Scientist: The target is a carrier domain-containing protein from Dictyobacter, possibly just one domain of it: MQQTQTVSQLHYSFSVQDIQQILIDLVSAELNLKGIQGRHNFFDLGCKSLTIRTLQMQLQQQLNCTIPIITFYMHPTIEMLAQHLYRQP

The starting nanobody, numbered sequentially along its chain, is: QVQLVESGGGLVQPGGSLRLSCAASGFSIRNYLVNWYRQVPGQGLEWVTSIRPDGSTTYADSVKGRFTVSRDNPKSTVSLQMNSLKPEDTGVYYCMAVNYYNVDDLHWGQGTQVTVSS

Structure prediction before any mutation:
């Protein structure tokens, strides 16, 4: 019996604001910090390479996409990364 | 013997210019992404600008149009030209180089002080 997994869940698209909020939530949880905003830089927040790899894995799972690790270094603020990913397939 | 060293900081009046240098020794920056950050005492790091191995650049909104980053791969240096300096540009400027193909290969400089004051 197929669950009532609604078509709306299968067709969810991510806005840039959705991606930014996902990033804020992931970074907040990983670093146990509050008050994280889009303008904040991963390295200013204390993210090291292991933290970046963890965020990469989590973000890939939530967005169902592949994100090269260097992307976090190329777009080092939450809002820059969200905008970059929004433009990607 | 591997290190990344900033230089060129100093005291300058508002509206002035400084040119910072980030020099690598013991390795080539050819395949490295280089970021500039700045820090005011008691606050976190603020990202300023990035320059990729291919020379493409990005800037924080607060410095766009005033700062220019460039790289010289044969000399293993990155330069940050800072024009129209403001008191809010005051801080310790750090460069960081990360290998574009291996992010575990990452180096920080020790910083150079920039003070913009009358």

Colleague: Every structure here is computed rather than measured, and each effect described rests on how a structure prediction model scores the interface.

Scientist: The first round is L33F/Y100F, in the binder's CDR1 and CDR3. How does it compare with the start?

Colleague: It ranks far lower, so the start remains the reference. Binder Leu33 lies against target Tyr73 and Met74, and binder Tyr100 against target Ile70 and Met74. The variant cannot be placed reliably. Added bulk at 33 or the missing hydroxyl at 100 could be responsible.

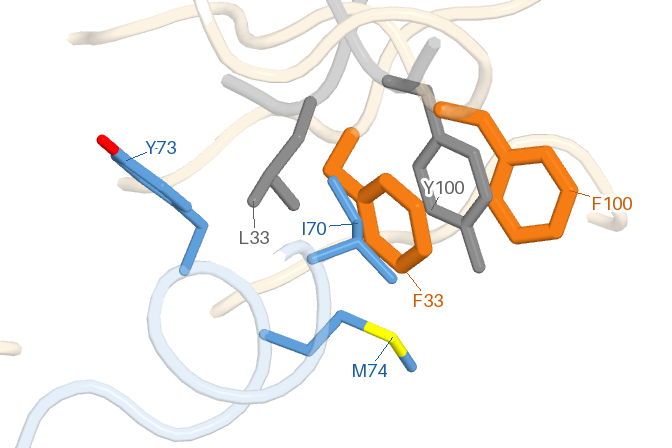
L33F/Y100F beside target Ile70, Tyr73 and Met74, with old side chains gray, new ones orange and target residues blue. In every panel, a dashed line is a polar contact in that particular model; some don't hold up in repeat predictions, and the text doesn't count them.

Scientist: What about I29L/V103F, also in CDR1 and CDR3?

Colleague: Predicted affinity is higher, and this becomes the reference. Neither residue at 29 keeps a steady contact. Phe103 meets the same target residues as valine, Ile69, Ile70 and Tyr73, perhaps covering that hydrophobic patch more fully, though the pair shares the credit.

The pose also shifts. Binder Tyr37 gains a hydrogen bond to the backbone of target Met74 and contact with Met80, while binder Trp47 reaches target His75. Binder Leu33 leaves Tyr73 and Met74, and binder Leu45 loses its backbone hydrogen bond to target Asp44.

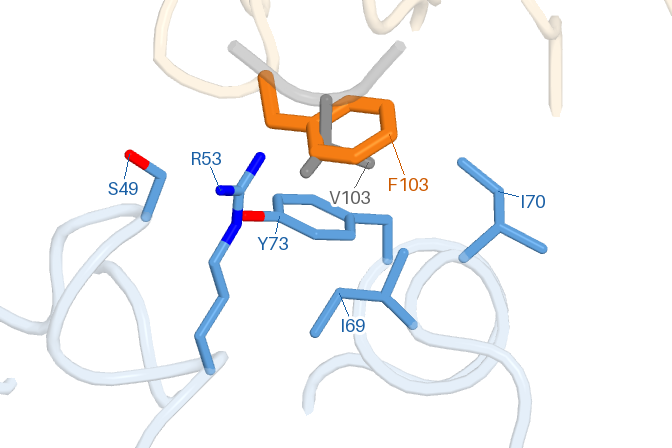
V103F with target Ser49, Arg53, Ile69, Ile70 and Tyr73.

Scientist: And S50T/D104F, in CDR2 and CDR3?

Colleague: That is far inferior by the score. Binder Ser50 only grazes target Met74, but binder Asp104 hydrogen-bonds to target Ser49, including its backbone. Phenylalanine's ring cannot make those bonds, which may explain why no dependable pose emerges, although the threonine could contribute.

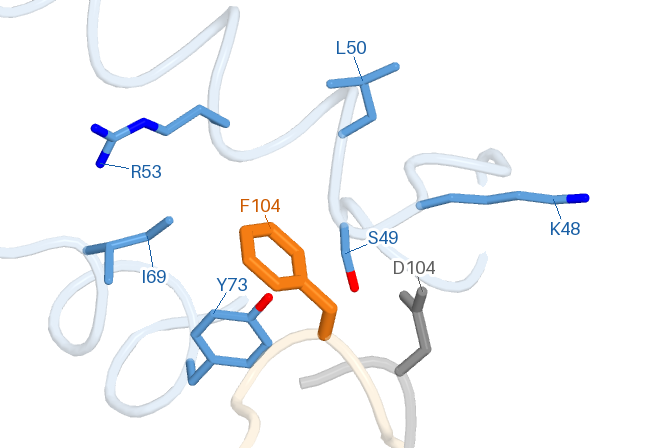
D104F with target Lys48, Ser49, Leu50, Arg53, Ile69 and Tyr73.

Scientist: How does Y100F/L106Y, both in CDR3, fare?

Colleague: Much lower in the ranking. In the reference, binder Tyr100 rests on target Ile70 and binder Leu106 on target Phe43; the variant's placement is uncertain. Tyrosine may be too large at 106, but Y100F has again come with a partner, so its share is unknown.

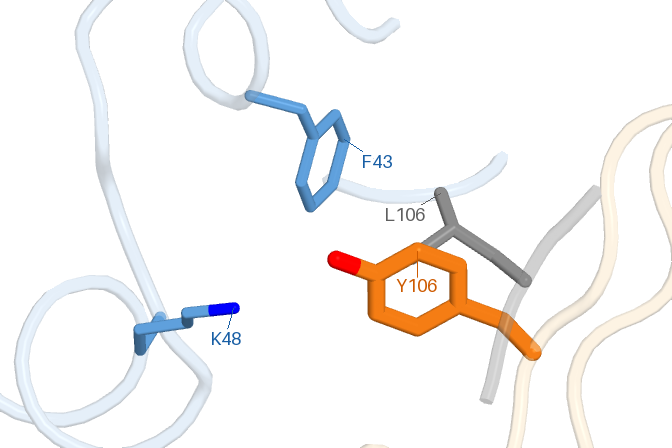
L106Y with target Phe43 and Lys48.

Scientist: What does D105E do alone in CDR3?

Colleague: It lowers predicted affinity sharply. Binder Asp105 has no lasting contact with the target, and glutamate keeps the charge while adding one methylene, yet the pose becomes unreliable. The contacts don't explain this; aspartate may help shape the loop.

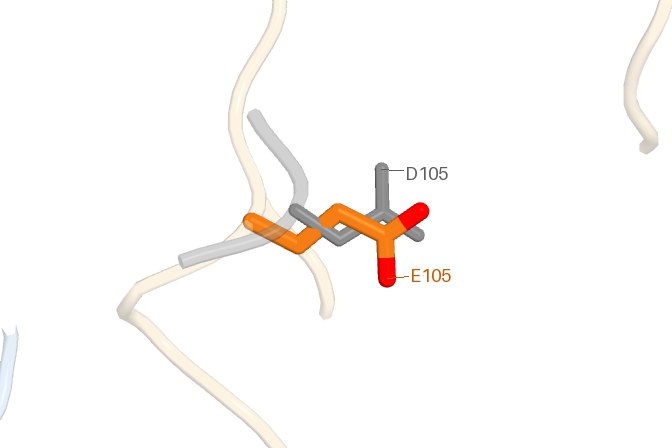
D105E laid onto the earlier design's pose, with no target residue near enough to draw.

Scientist: Next is N35E/Y100L, in CDR1 and CDR3.

Colleague: By the score it is greatly inferior, with no trustworthy pose. Binder Asn35 sits at the edge of target Tyr73 and Met74, where glutamate would bring a charge close to a largely nonpolar surface. Leucine also removes the binder ring that lies on target Ile70. Either could be costly.

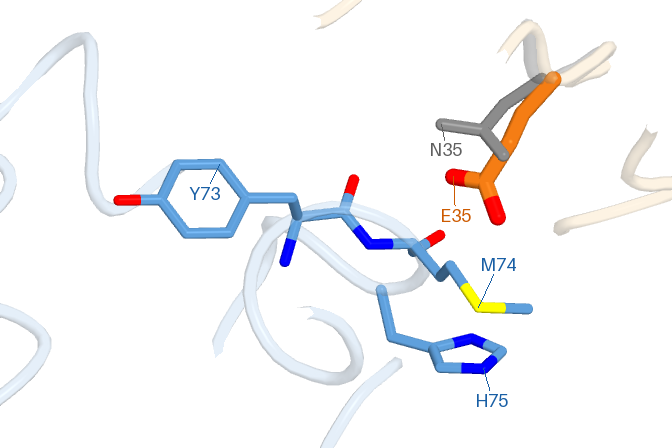
N35E laid onto the earlier design's pose, with target Tyr73, Met74 and His75.

Scientist: What happens with L33I/D104Y, in those same loops?

Colleague: It ranks far below the reference and has no settled placement. Binder Leu33 now contacts target Ile70, and isoleucine branches closer to the backbone, which could alter the fit. Tyrosine at 104 removes the carboxylate bonded to target Ser49. Both aromatic replacements there suggest a need for a small hydrogen-bond acceptor, but neither comes alone.

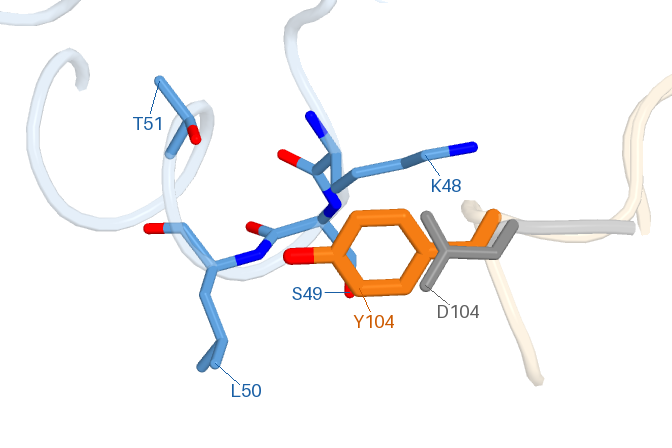
D104Y laid onto the earlier design's pose, with target Lys48, Ser49, Leu50 and Thr51.

Scientist: And L33A/V98M, one smaller in CDR1 and one longer in CDR3?

Colleague: Predicted affinity is much lower, and the model cannot dock it convincingly. Alanine probably falls short of target Ile70, which Leu33 reaches, while methionine may crowd target Tyr73, where binder Val98 fits. Their effects can't be separated.

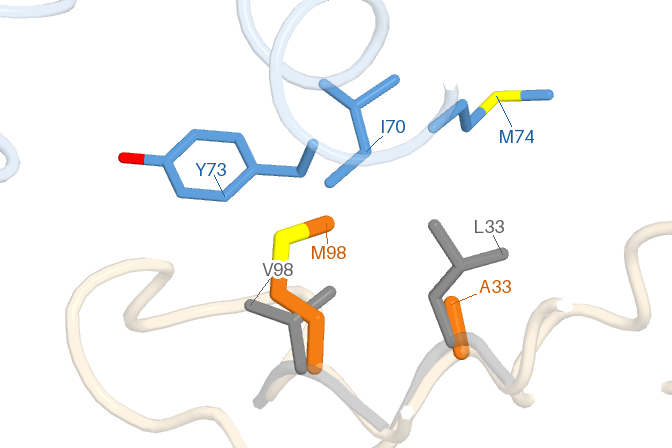
L33A/V98M laid onto the earlier design's pose, with target Ile70, Tyr73 and Met74.

Scientist: Does S50A/L106M, in CDR2 and CDR3, change anything?

Colleague: It ranks a great deal lower, and the pose is left in doubt. Alanine drops the hydroxyl of binder Ser50, at the fringe of target Met74. Methionine stays hydrophobic but gives up the branched shape that binder Leu106 presents to target Phe43. Shape may matter, though these contacts hardly explain so large a fall.

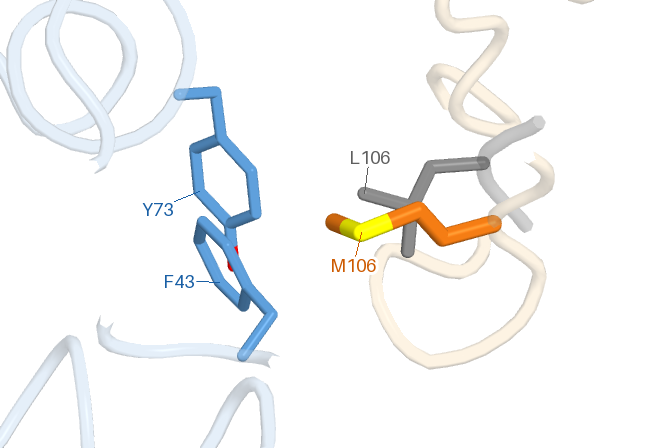
L106M with target Phe43 and Tyr73.

Scientist: What about N102D, in CDR3?

Colleague: It is superior by the score and becomes the reference, joining I29L/V103F. Neither asparagine nor aspartate holds a steady target contact, so the contacts give no reason. The added negative charge might influence the loop's conformation or its long-range attraction to the target.

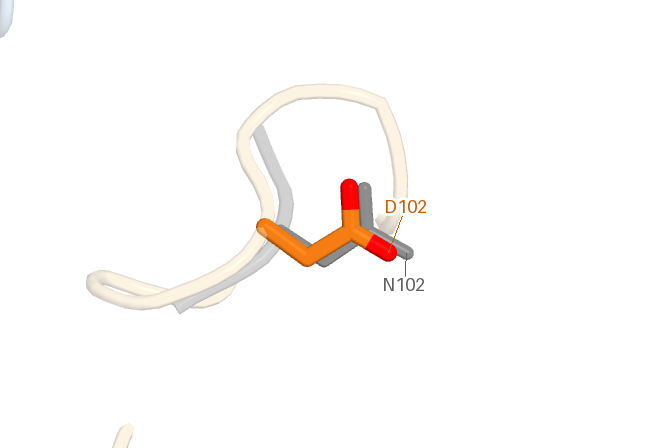
N102D, with no target residue near enough to draw.

Scientist: Then R52D/L106H, in CDR2 and CDR3?

Colleague: A large drop in predicted affinity follows. Binder Arg52 only brushes target Met74, and aspartate reverses its charge. Histidine puts a polar ring where binder Leu106 meets target Phe43, and no credible pose remains. Leucine may suit that spot best, but all three replacements have had partners.

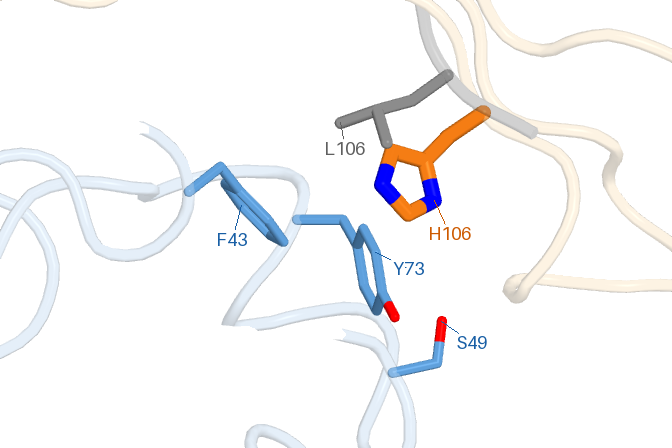
L106H with target Phe43, Ser49 and Tyr73.

Scientist: How about M96L, at the base of CDR3?

Colleague: That one mutation makes it far inferior by the score. Binder Met96 lies against target Tyr73, whereas the leucine variant finds no reliable position. Both are hydrophobic, so methionine's flexible, unbranched chain probably fits beside the ring in a way leucine cannot.

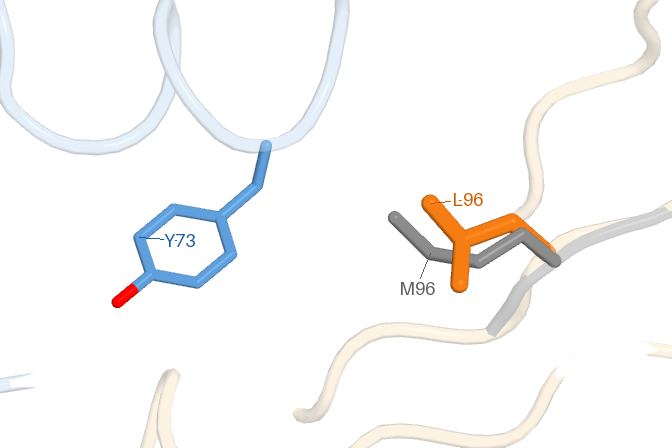
M96L laid onto the earlier design's pose, with target Tyr73.

Scientist: What comes of R52V/F103Y, in CDR2 and CDR3?

Colleague: It ranks much lower. Valine loses Arg52's marginal contact with target Met74, while Tyr103 still meets target Ile69, Ile70 and Tyr73. Elsewhere, binder Tyr37 loses both its packing on Met74 and its hydrogen bond to that backbone, and binder Tyr100 leaves Ile70. A hydroxyl on the hydrophobic patch might unseat the binder, but so might removing the arginine.

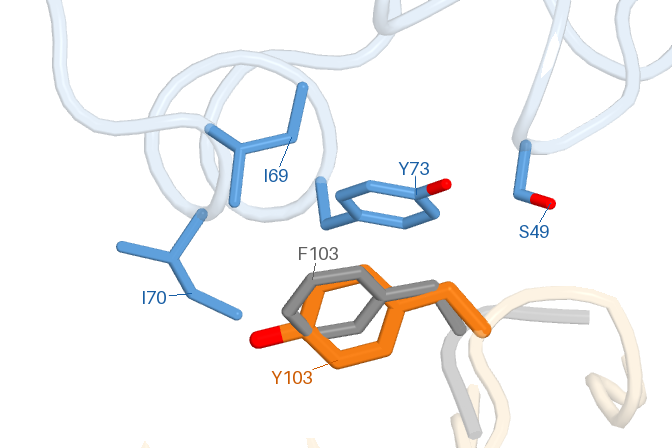
F103Y with target Ser49, Ile69, Ile70 and Tyr73.

Scientist: And D54G/F103L, in the same two loops?

Colleague: Predicted affinity is higher, so both mutations enter the reference. Position 54 has no steady contact before or after; glycine removes a charge and allows more backbone freedom. Binder Leu103 keeps target Ile69 and Tyr73 but gives up Ile70. A ring therefore seems unnecessary at 103, although the gain could come from either mutation.

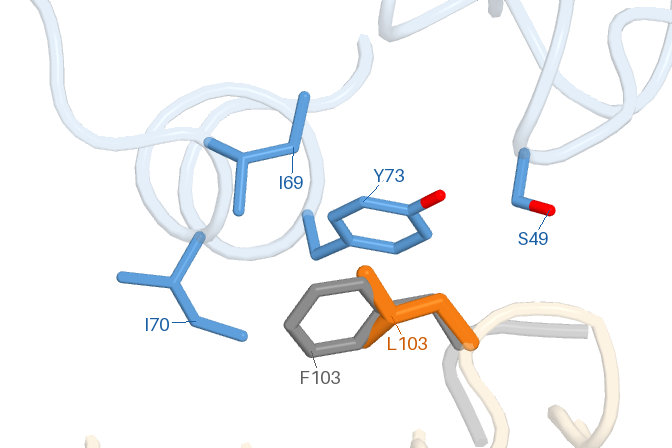
F103L with target Ser49, Ile69, Ile70 and Tyr73.

Scientist: What does S50R do in CDR2?

Colleague: The design ranks far lower. Binder Ser50 sits just within reach of target Met74, and with arginine the placement becomes doubtful. A long, charged side chain may have no room there. Size wouldn't explain the alanine variant, but that also carries L106M.

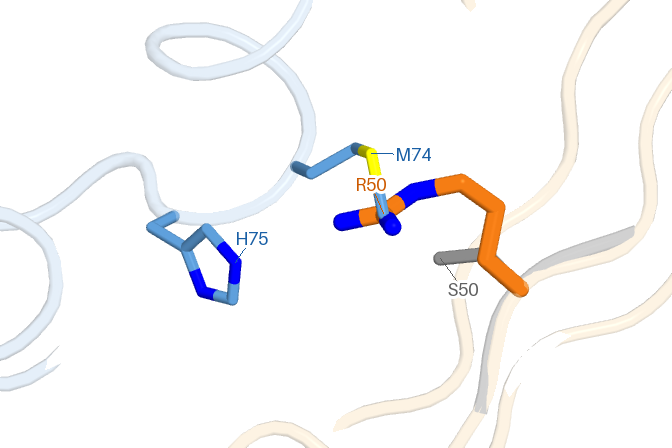
S50R laid onto the earlier design's pose, with target Met74 and His75.

Scientist: And L103P, in CDR3?

Colleague: It is heavily inferior by the score. Binder Leu103 covers target Ile69 and Tyr73, while the proline variant has no dependable pose. Valine, phenylalanine and leucine all reach this patch, so proline's constraint on the backbone may be the trouble, perhaps also displacing neighboring Asp104.

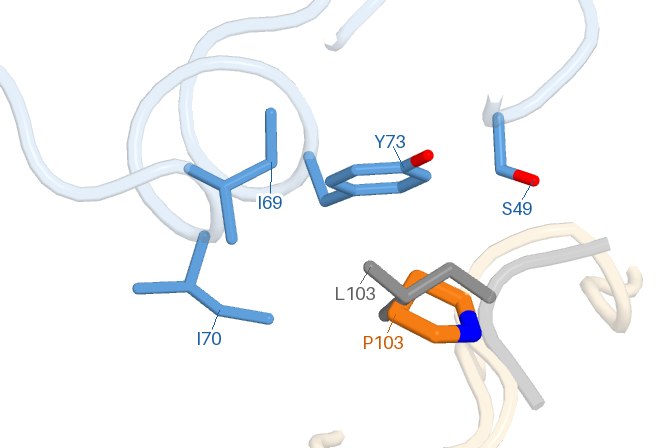
L103P laid onto the earlier design's pose, with target Ser49, Ile69, Ile70 and Tyr73.

Scientist: Which design is best overall?

Colleague: The one carrying I29L/D54G/N102D/V103L relative to the start. It ranks far above the starting nanobody, and its predicted interface is confident: QVQLVESGGGLVQPGGSLRLSCAASGFSLRNYLVNWYRQVPGQGLEWVTSIRPGGSTTYADSVKGRFTVSRDNPKSTVSLQMNSLKPEDTGVYYCMAVNYYDLDDLHWGQGTQVTVSS

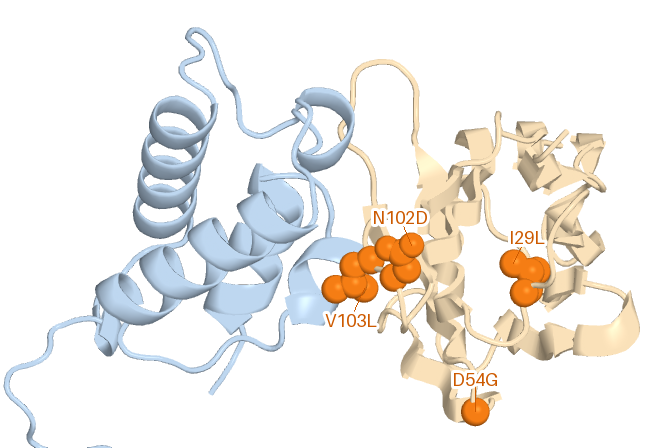
The whole final complex, with the target pale blue, the binder pale orange and side chains that differ from the start as orange spheres.

Scientist: So what does this target want from a binder?

Colleague: The predictions favor closely fitted hydrophobic side chains around the target's helical Ile69, Ile70 and Tyr73. Binder Met96, Val98, Leu103 and Leu106 surround Tyr73, with Leu103 also on Ile69 and Leu106 on Phe43. Binder Leu33 and Tyr100 cover Ile70.

The framework extends this surface with aromatic and aliphatic groups: binder Tyr37 against target Met74, Pro76 and Met80, Trp47 against Met74 and His75, Leu45 against Met80, and Trp108 against Pro76.

Well-placed polar groups complete it. Binder Asn35 hydrogen-bonds to the backbone of target Tyr73, and Tyr37 to the backbone of both Tyr73 and Met74. Binder Asp104 hydrogen-bonds to target Ser49 and lies against Lys48. Away from direct contact, the predictions favor aspartate at both 102 and 105.

Single mutations argue against arginine at binder position 50, leucine at 96, proline at 103 and glutamate at 105. Paired mutations give less certain warnings against aromatics at 104, tyrosine at 103, and replacing Leu33, Asn35, Arg52, Val98, Tyr100 or Leu106. The predictions favor keeping most of this interface intact, since even chemically conservative swaps can rank far lower.